# Side-chain changes in a minibinder against an Actinocrinis STAS domain-containing protein

The target is a STAS domain-containing protein from Actinocrinis.

Target sequence: MPLDPPASADSGPFDCRVVRDDTAAAVLAACGEIDLSTRDRLLAALTSLFSDRRPLLLDLSQVTFIDCSALRVLQTVHRAHDRFAVVAPSPPVQRLLHLAGARVTVYEGPDAALRALATDRPP

Starting binder: SRKRREAVERAKEEIEEGYKVFESLSSDEKIDILEELVKKLVELPEATKEDFEKIRKEFEKKYGPDVLPIIDFLYNNSEHYIRKERKRARQ

Backbone model:
Amino acid sequence: MPLDPPASADSGPFDCRVVRDDTAAAVLAACGEIDLSTRDRLLAALTSLFSDRRPLLLDLSQVTFIDCSALRVLQTVHRAHDRFAVVAPSPPVQRLLHLAGARVTVYEGPDAALRALATDRPP
Amino acid sequence: SRKRREAVERAKEEIEEGYKVFESLSSDEKIDILEELVKKLVELPEATKEDFEKIRKEFEKKYGPDVLPIIDFLYNNSEHYIRKERKRARQ
């Protein structure tokens, strides 16, 4: 039996879904790998949730891998949306974000992110 | 003594300022370098351990030792970064 399975099979398929979309926040949860083959789907999903009236959160807790193309998507969204943040990156994803000096705000959970980003919202 | 501690702290500051090192680069520049590293490794017939060692020496000379953790990260994750990109390059 082979000891070295294909790396893509170990991560599960990429997916992302909207887990919250209301006046207080938009939250997109992603899973699997974010790379050149999947980054356009991620960018489109994030862009569809852009709004200047609420924060946008990307939950990376189920993402096992990101690459340079994913880093550029995060930077693009960060520059385009003042209240964008990343929530709960896994240890290897967090390591890469740190090593690449990615300028994206990271929170441990959605509650912390919402407290930090939702101040000053008018009723 | 306090004067001794201040001298040590000043020497640390001068060392940190001595290079235009990877750590002082912008995020965009760091990502560009990471992408360059992947492209160089993909272009080789095999990304052998010796290839990684040559690239480590080349980039350390150019960017200082702060670039080495990224190269080591790529080595430890070469299935995703090198093998996958090599398949794309062959298409």

All structures and binding outcomes here are computed predictions, and none has been measured experimentally.

## F52Y/N76H

The starting binder serves as the template. Its F52 in helix 3 and N76 in helix 4 make no steady target contact. The candidate underperforms in silico. Neither new side chain engages the target, and although the binder's E85 no longer sits near the like-charged target D67, the contacts do not explain the decline.

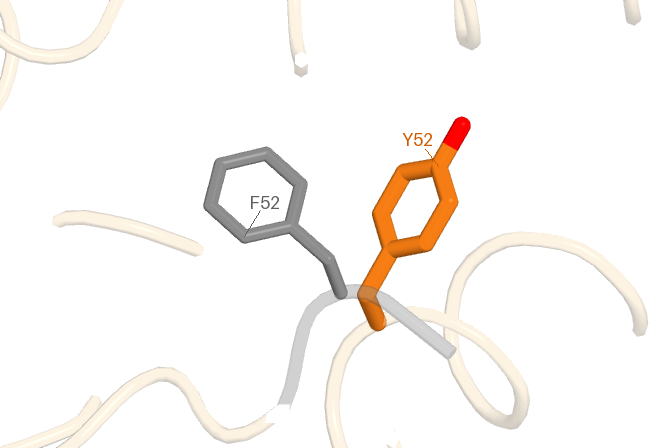
F52Y, with no target residue close enough to draw; close-ups show old side chains in gray, new ones in orange and target residues in blue. Only one of the repeated predictions is pictured each time, with dashes for its possible hydrogen bonds; a bond that most other predictions lack is treated as absent in the text.

## F52Y/K57D/N76H

The same pair is joined by a charge reversal at binder K57, another helix 3 residue off the interface. This combination is also computed to be unfavorable. All three positions remain out of contact, leaving the cause unclear.

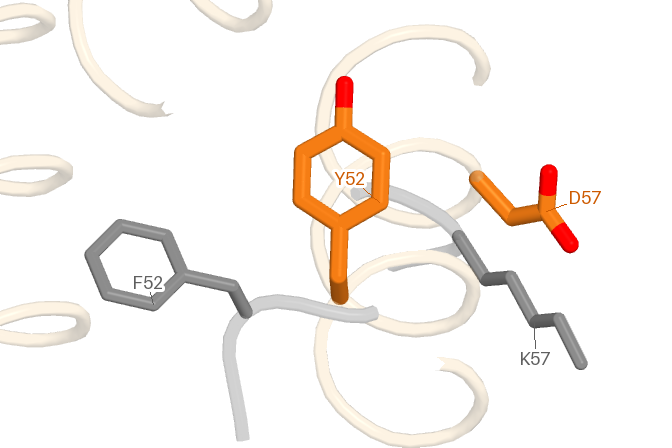
F52Y and K57D, with no target residue within drawing range.

## F22M/F73L

The binder's loop residue F22 grazes target L99, while F73 in helix 4 lies against target R95, L96 and L99. The candidate underperforms badly in silico, and no reliable binding pose emerges. Leucine may cover this largely nonpolar patch less well than an aromatic ring, though F22M could also contribute.

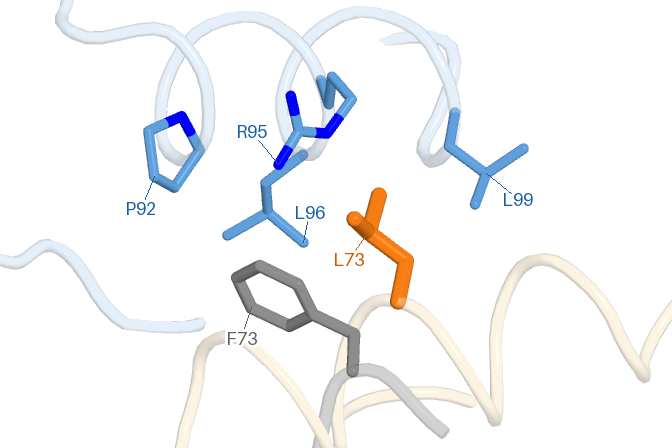
F73L beside target P92, R95, L96 and L99.

## E35R/E79D

E35, in binder helix 2, rests on target C68 and forms a salt bridge with target R72. Binder E79 has no steady partner. The changes are computed to be strongly unfavorable. R35 keeps the C68 contact but loses the salt bridge, and placing a positive charge near R72 is the likely problem.

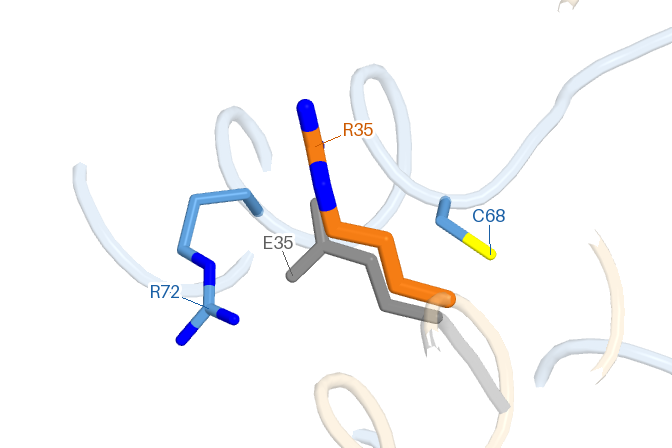
E35R with target C68 and R72.

## P45R/H80Y

Binder P45 lies in a loop off the interface, and H80 in helix 4 leans on target F65. In silico, the candidate underperforms the template. Y80 still meets F65 and R45 finds no partner, so the contacts offer no clear reason.

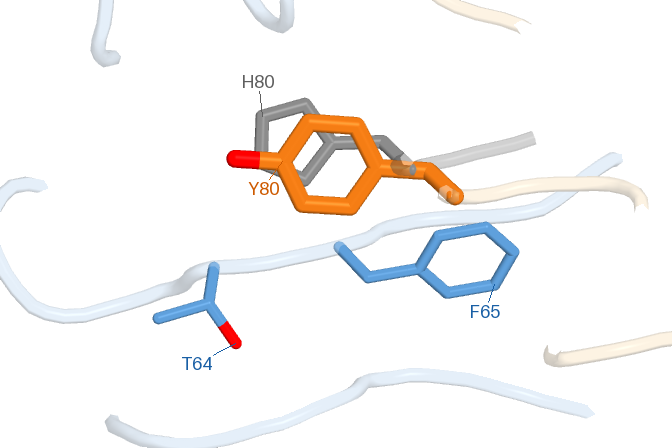
H80Y near target T64 and F65, with the old binder overlaid on the new pose.

## D28E/D32N/E79L

In binder helix 2, D28 and D32 form salt bridges with target R79 and R72, respectively, while E79 in helix 4 is out of contact. The set is computed to be unfavorable. E28 preserves its bridge and L79 stays unengaged, but N32 offers R72 only a hydrogen bond. Losing that charge pair plausibly weakens predicted binding.

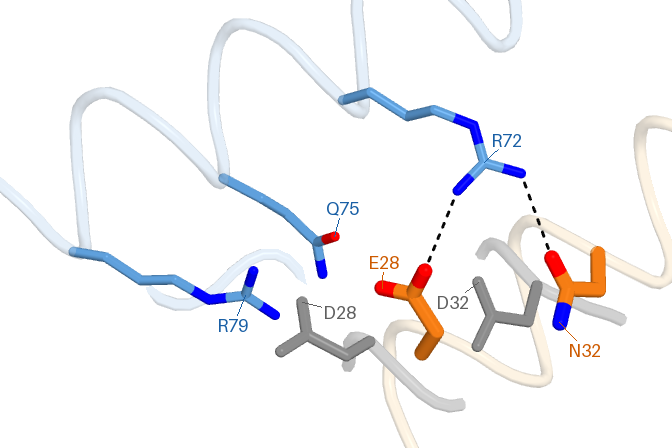
D28E and D32N with target R72, Q75 and R79.

## K3R/V67I/H80Y

Binder K3 in helix 1 and V67 in helix 4 lack steady contacts, whereas H80 touches target F65. This candidate underperforms in silico. The pose shifts, Y80 leaves F65, and binder F73 loses target R95 and L96. New contacts, including binder L74 with target L99, apparently fail to compensate.

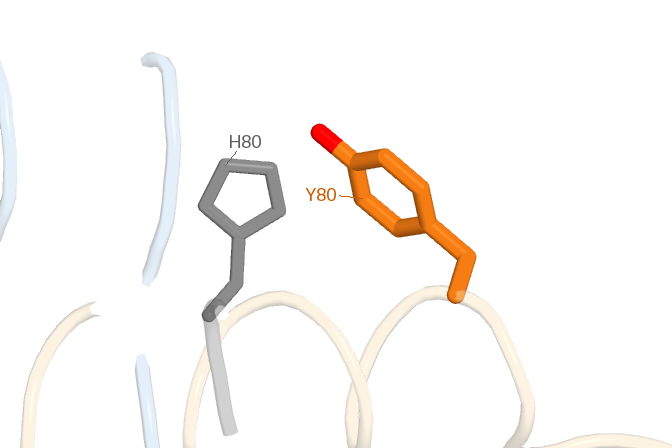
H80Y, with the old binder overlaid on the new pose and no target residue near enough to show.

## D32Q/Y81F/R88H

Binder D32 pairs with target R72. In helix 4, Y81 contacts target F65 and L96 and hydrogen-bonds to the backbone of target I66, while R88 has no steady partner. The computed effect is strongly unfavorable. Q32 only brushes R72, which binder D28 now bridges. F81 retains F65 but loses L96 and, lacking a hydroxyl, the backbone bond. Losses at either position could account for the result.

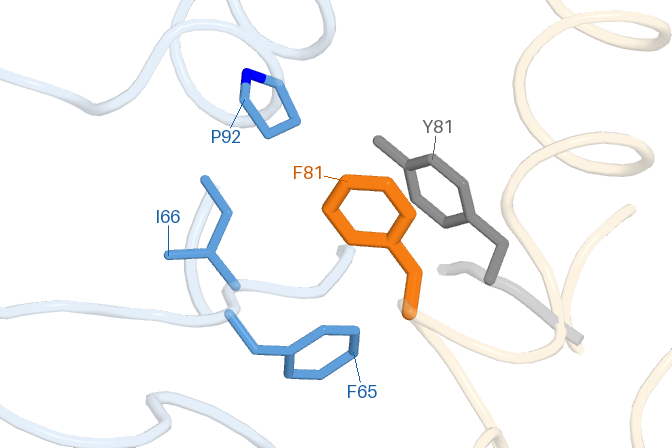
Y81F with target F65, I66 and P92, the old binder overlaid on the new pose.

## F52Y/I70L/E85K

Binder F52 is off the interface. In helix 4, I70 touches target L99, and E85 sits near the like-charged target D67. The candidate outperforms the template in silico and replaces it, carrying all three changes forward. Y52 remains out of contact, L70 keeps L99, and K85 lightly touches D67. Turning repulsion into possible attraction is a reasonable explanation, but E85K is not tested alone.

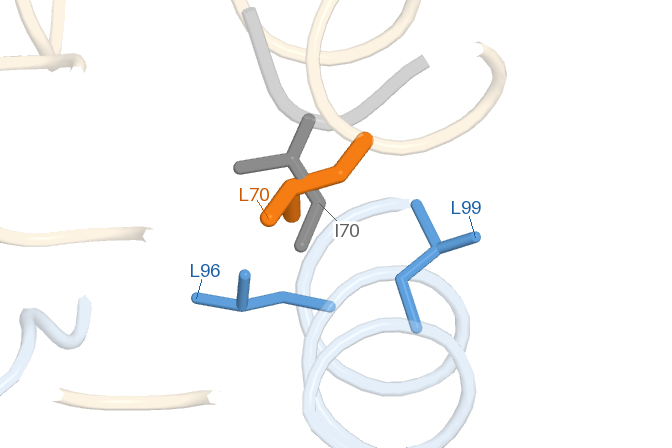
I70L beside target L96 and L99.

## S27G/I31T/E35S

These changes all fall in binder helix 2. S27 hydrogen-bonds to the backbone of target G101, I31 nestles against target C68, L71 and R72, and E35 contacts C68 and pairs with R72. The combination is computed to be highly unfavorable, with no dependable pose. Removing a hydroxyl, nonpolar bulk and a charge together probably leaves the helix too little to grip with.

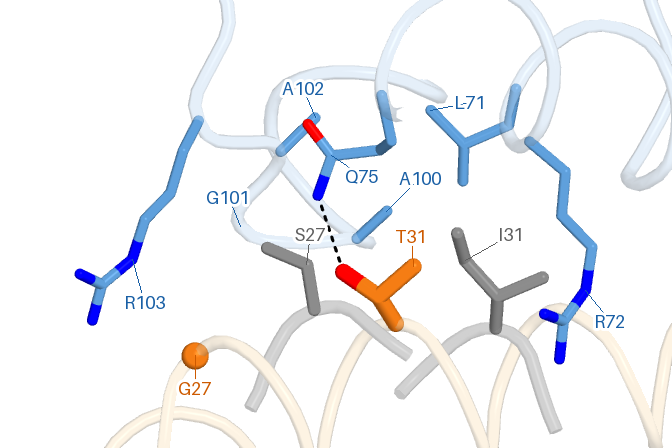
I31T and S27G with target residues including L71, R72, Q75 and G101.

## D28M/F73Y/H80M

Binder D28 pairs with target R79, F73 covers target P92, R95, L96 and L99, and H80 meets target F65. The candidate falls far short of the template in silico, and its placement is uncertain. Methionine cannot form the salt bridge, and a tyrosine hydroxyl may suit the nonpolar patch poorly, but the three effects cannot be separated.

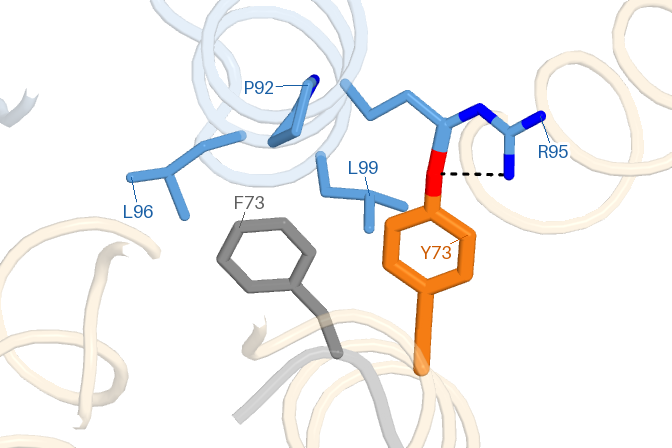
F73Y against target P92, R95, L96 and L99.

## L34I/L68D

L34 in binder helix 2 touches target C68, and L68 in helix 4 has no steady target contact. The pair is computed to be strongly favorable, and this candidate becomes the template. I34 reaches target A100 as well as C68, suggesting that its branched shape fits better between these small side chains. D68 makes no steady contact, although an indirect contribution is possible.

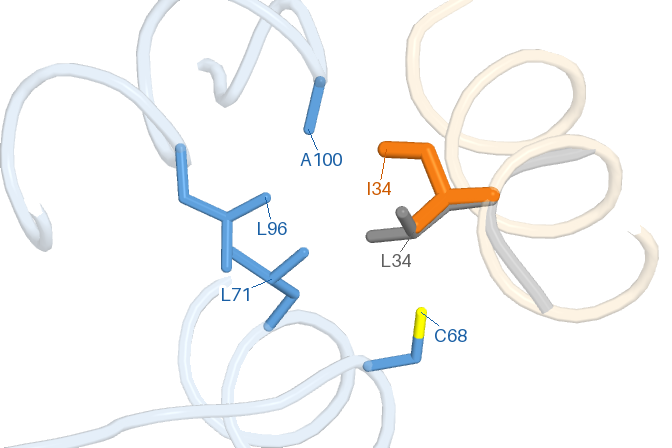
L34I among target C68, L71, L96 and A100.

## E35D/L70F

Binder E35 contacts target C68 and bridges to R72, while L70 now only skims target L99. The candidate underperforms by a wide margin in silico. D35 keeps both interactions and F70 settles on L99, yet binder S27 loses its hydrogen bond to the backbone of target A100. A shorter acid or a bulkier ring may disturb the fit, but the contacts explain little of so large a drop.

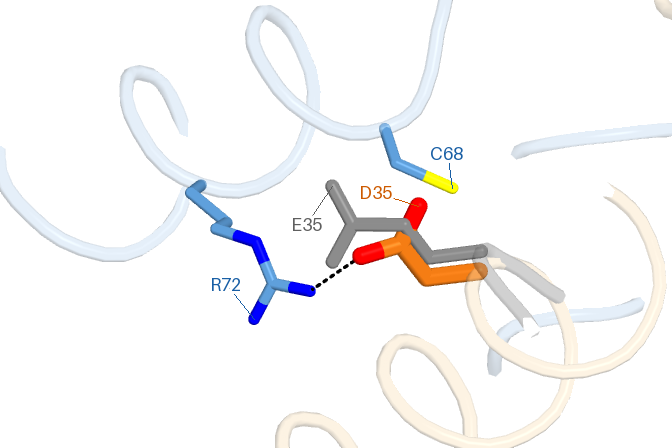
E35D with target C68 and R72.

## F22M/K30R/N76H

Binder F22 grazes target L99, K30 in helix 2 lies on target A100, and N76 has no steady partner. The changes are computed to be markedly unfavorable. M22 presses on L99, and R30 bonds to that residue's backbone while touching A100 and G101. However, binder F73 loses target P92, H80 loses target F65, and Y81 loses its bond to target I66. The gains near L99 appear to come at the expense of helix 4.

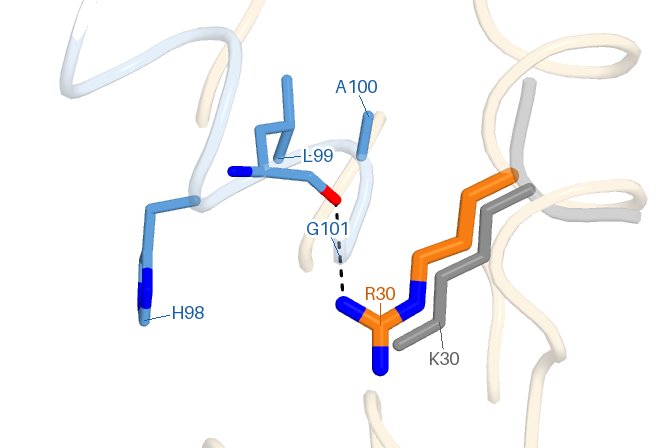
K30R beside target H98, L99, A100 and G101.

## I34S/K84F

Binder I34 sits against target C68 and A100, and K84 in helix 4 forms a salt bridge with target E33. In silico the candidate underperforms severely, yielding no trustworthy pose. Serine probably leaves the nonpolar site underfilled, and phenylalanine cannot supply the charge that E33 pairs with.

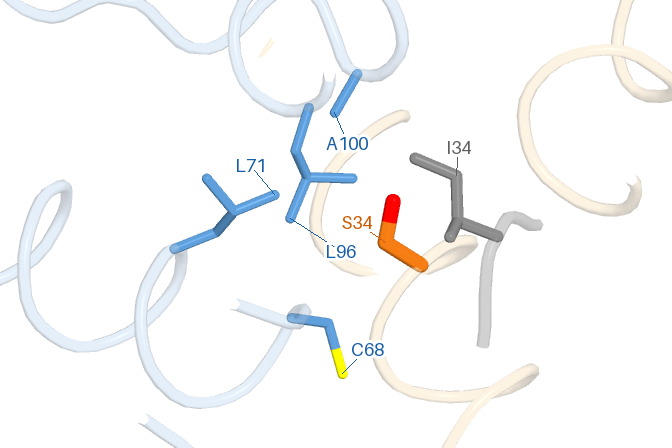
I34S among target C68, L71, L96 and A100.

## D28E/I34L

Binder D28 bridges to target R79, and I34 spans target C68 and A100. The computed outcome is strongly unfavorable. E28 loses the bridge and merely brushes target Q75, while L34 keeps only C68. E28 holds the bridge in an earlier candidate, so the longer acid does not in itself prevent pairing. The return to leucine may be part of the cost.

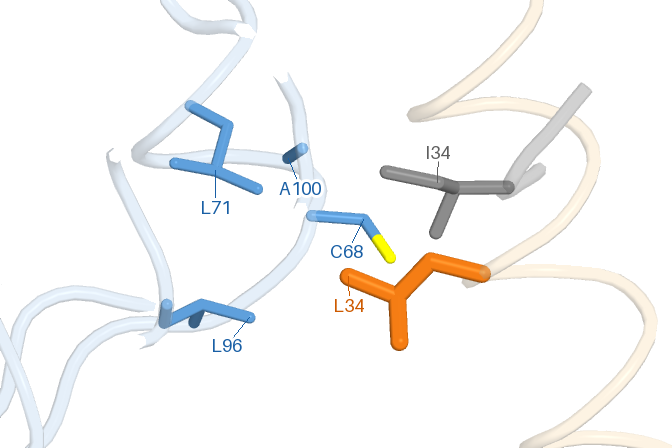
I34L with target C68, L71, L96 and A100.

## K30R/I34L

Binder K30 and I34 both touch target A100, and I34 also meets target C68. This candidate underperforms greatly in silico. R30 adds a bond to the backbone of target L99, but L34 loses A100 and the pose shifts. Binder F73 leaves target P92 and R95, and Y81 loses its backbone bond. Both reversions to leucine retain D68 and fare poorly, which supports a role for I34, though each includes a second change.

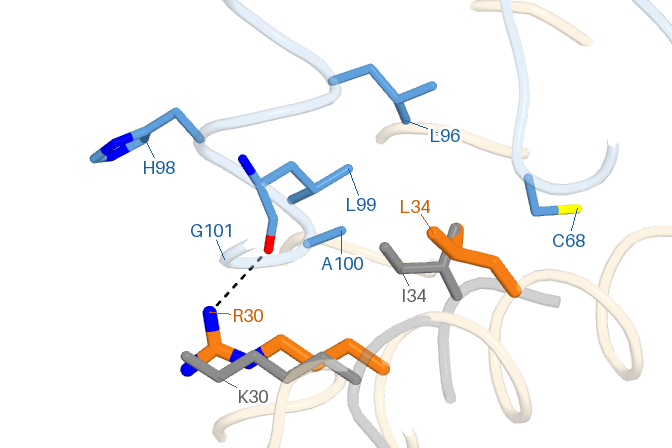
K30R and I34L with target C68, L96, H98, L99, A100 and G101.

## What the predictions favor

The best design carries L34I/F52Y/L68D/I70L/E85K. It far outperforms the starting binder in silico, and its interface is predicted with confidence.

Final binder: SRKRREAVERAKEEIEEGYKVFESLSSDEKIDIIEELVKKLVELPEATKEDYEKIRKEFEKKYGPDVDPLIDFLYNNSEHYIRKKRKRARQ

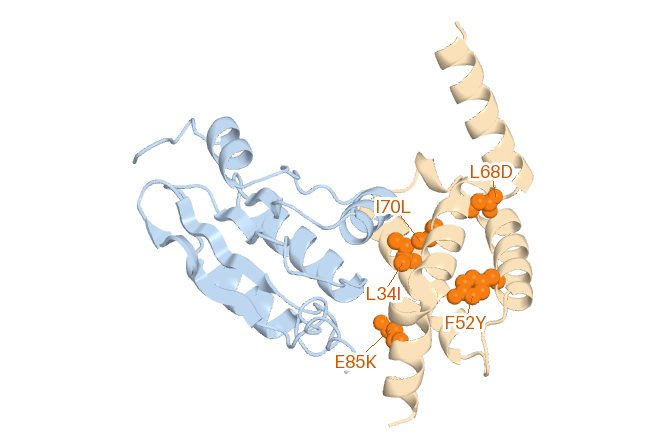
The final complex, with the target in pale blue, the binder in pale orange and changed side chains as orange spheres.

Binder helices 2 and 4 carry the interface. In helix 2, the predictions favor isoleucine at 31, against target C68, L71 and R72, and at 34, between C68 and A100. The acids D28, D32 and E35 complement target R79 and R72. K30 rests on target A100, and the small, polar S27 hydrogen-bonds to target Q75 and the A100 and G101 backbone.

In helix 4, the predictions favor phenylalanine at 73 over the patch around target L96 and L99, histidine at 80 against target F65, and tyrosine at 81 for both packing and the bond to the target's I66 backbone. Positive charges suit the target's acidic loops: in the final model, binder K84, K85 and R88 pair with E33, D67 and D35, respectively.

Because changes come in groups, these preferences are inferences. The predictions argue against neutralizing or reversing the helix 2 acids, placing small polar residues at 31 or 34, and replacing F73 or Y81. They also discourage arginine at 30, whose added backbone bond is accompanied by lost contacts along helix 4.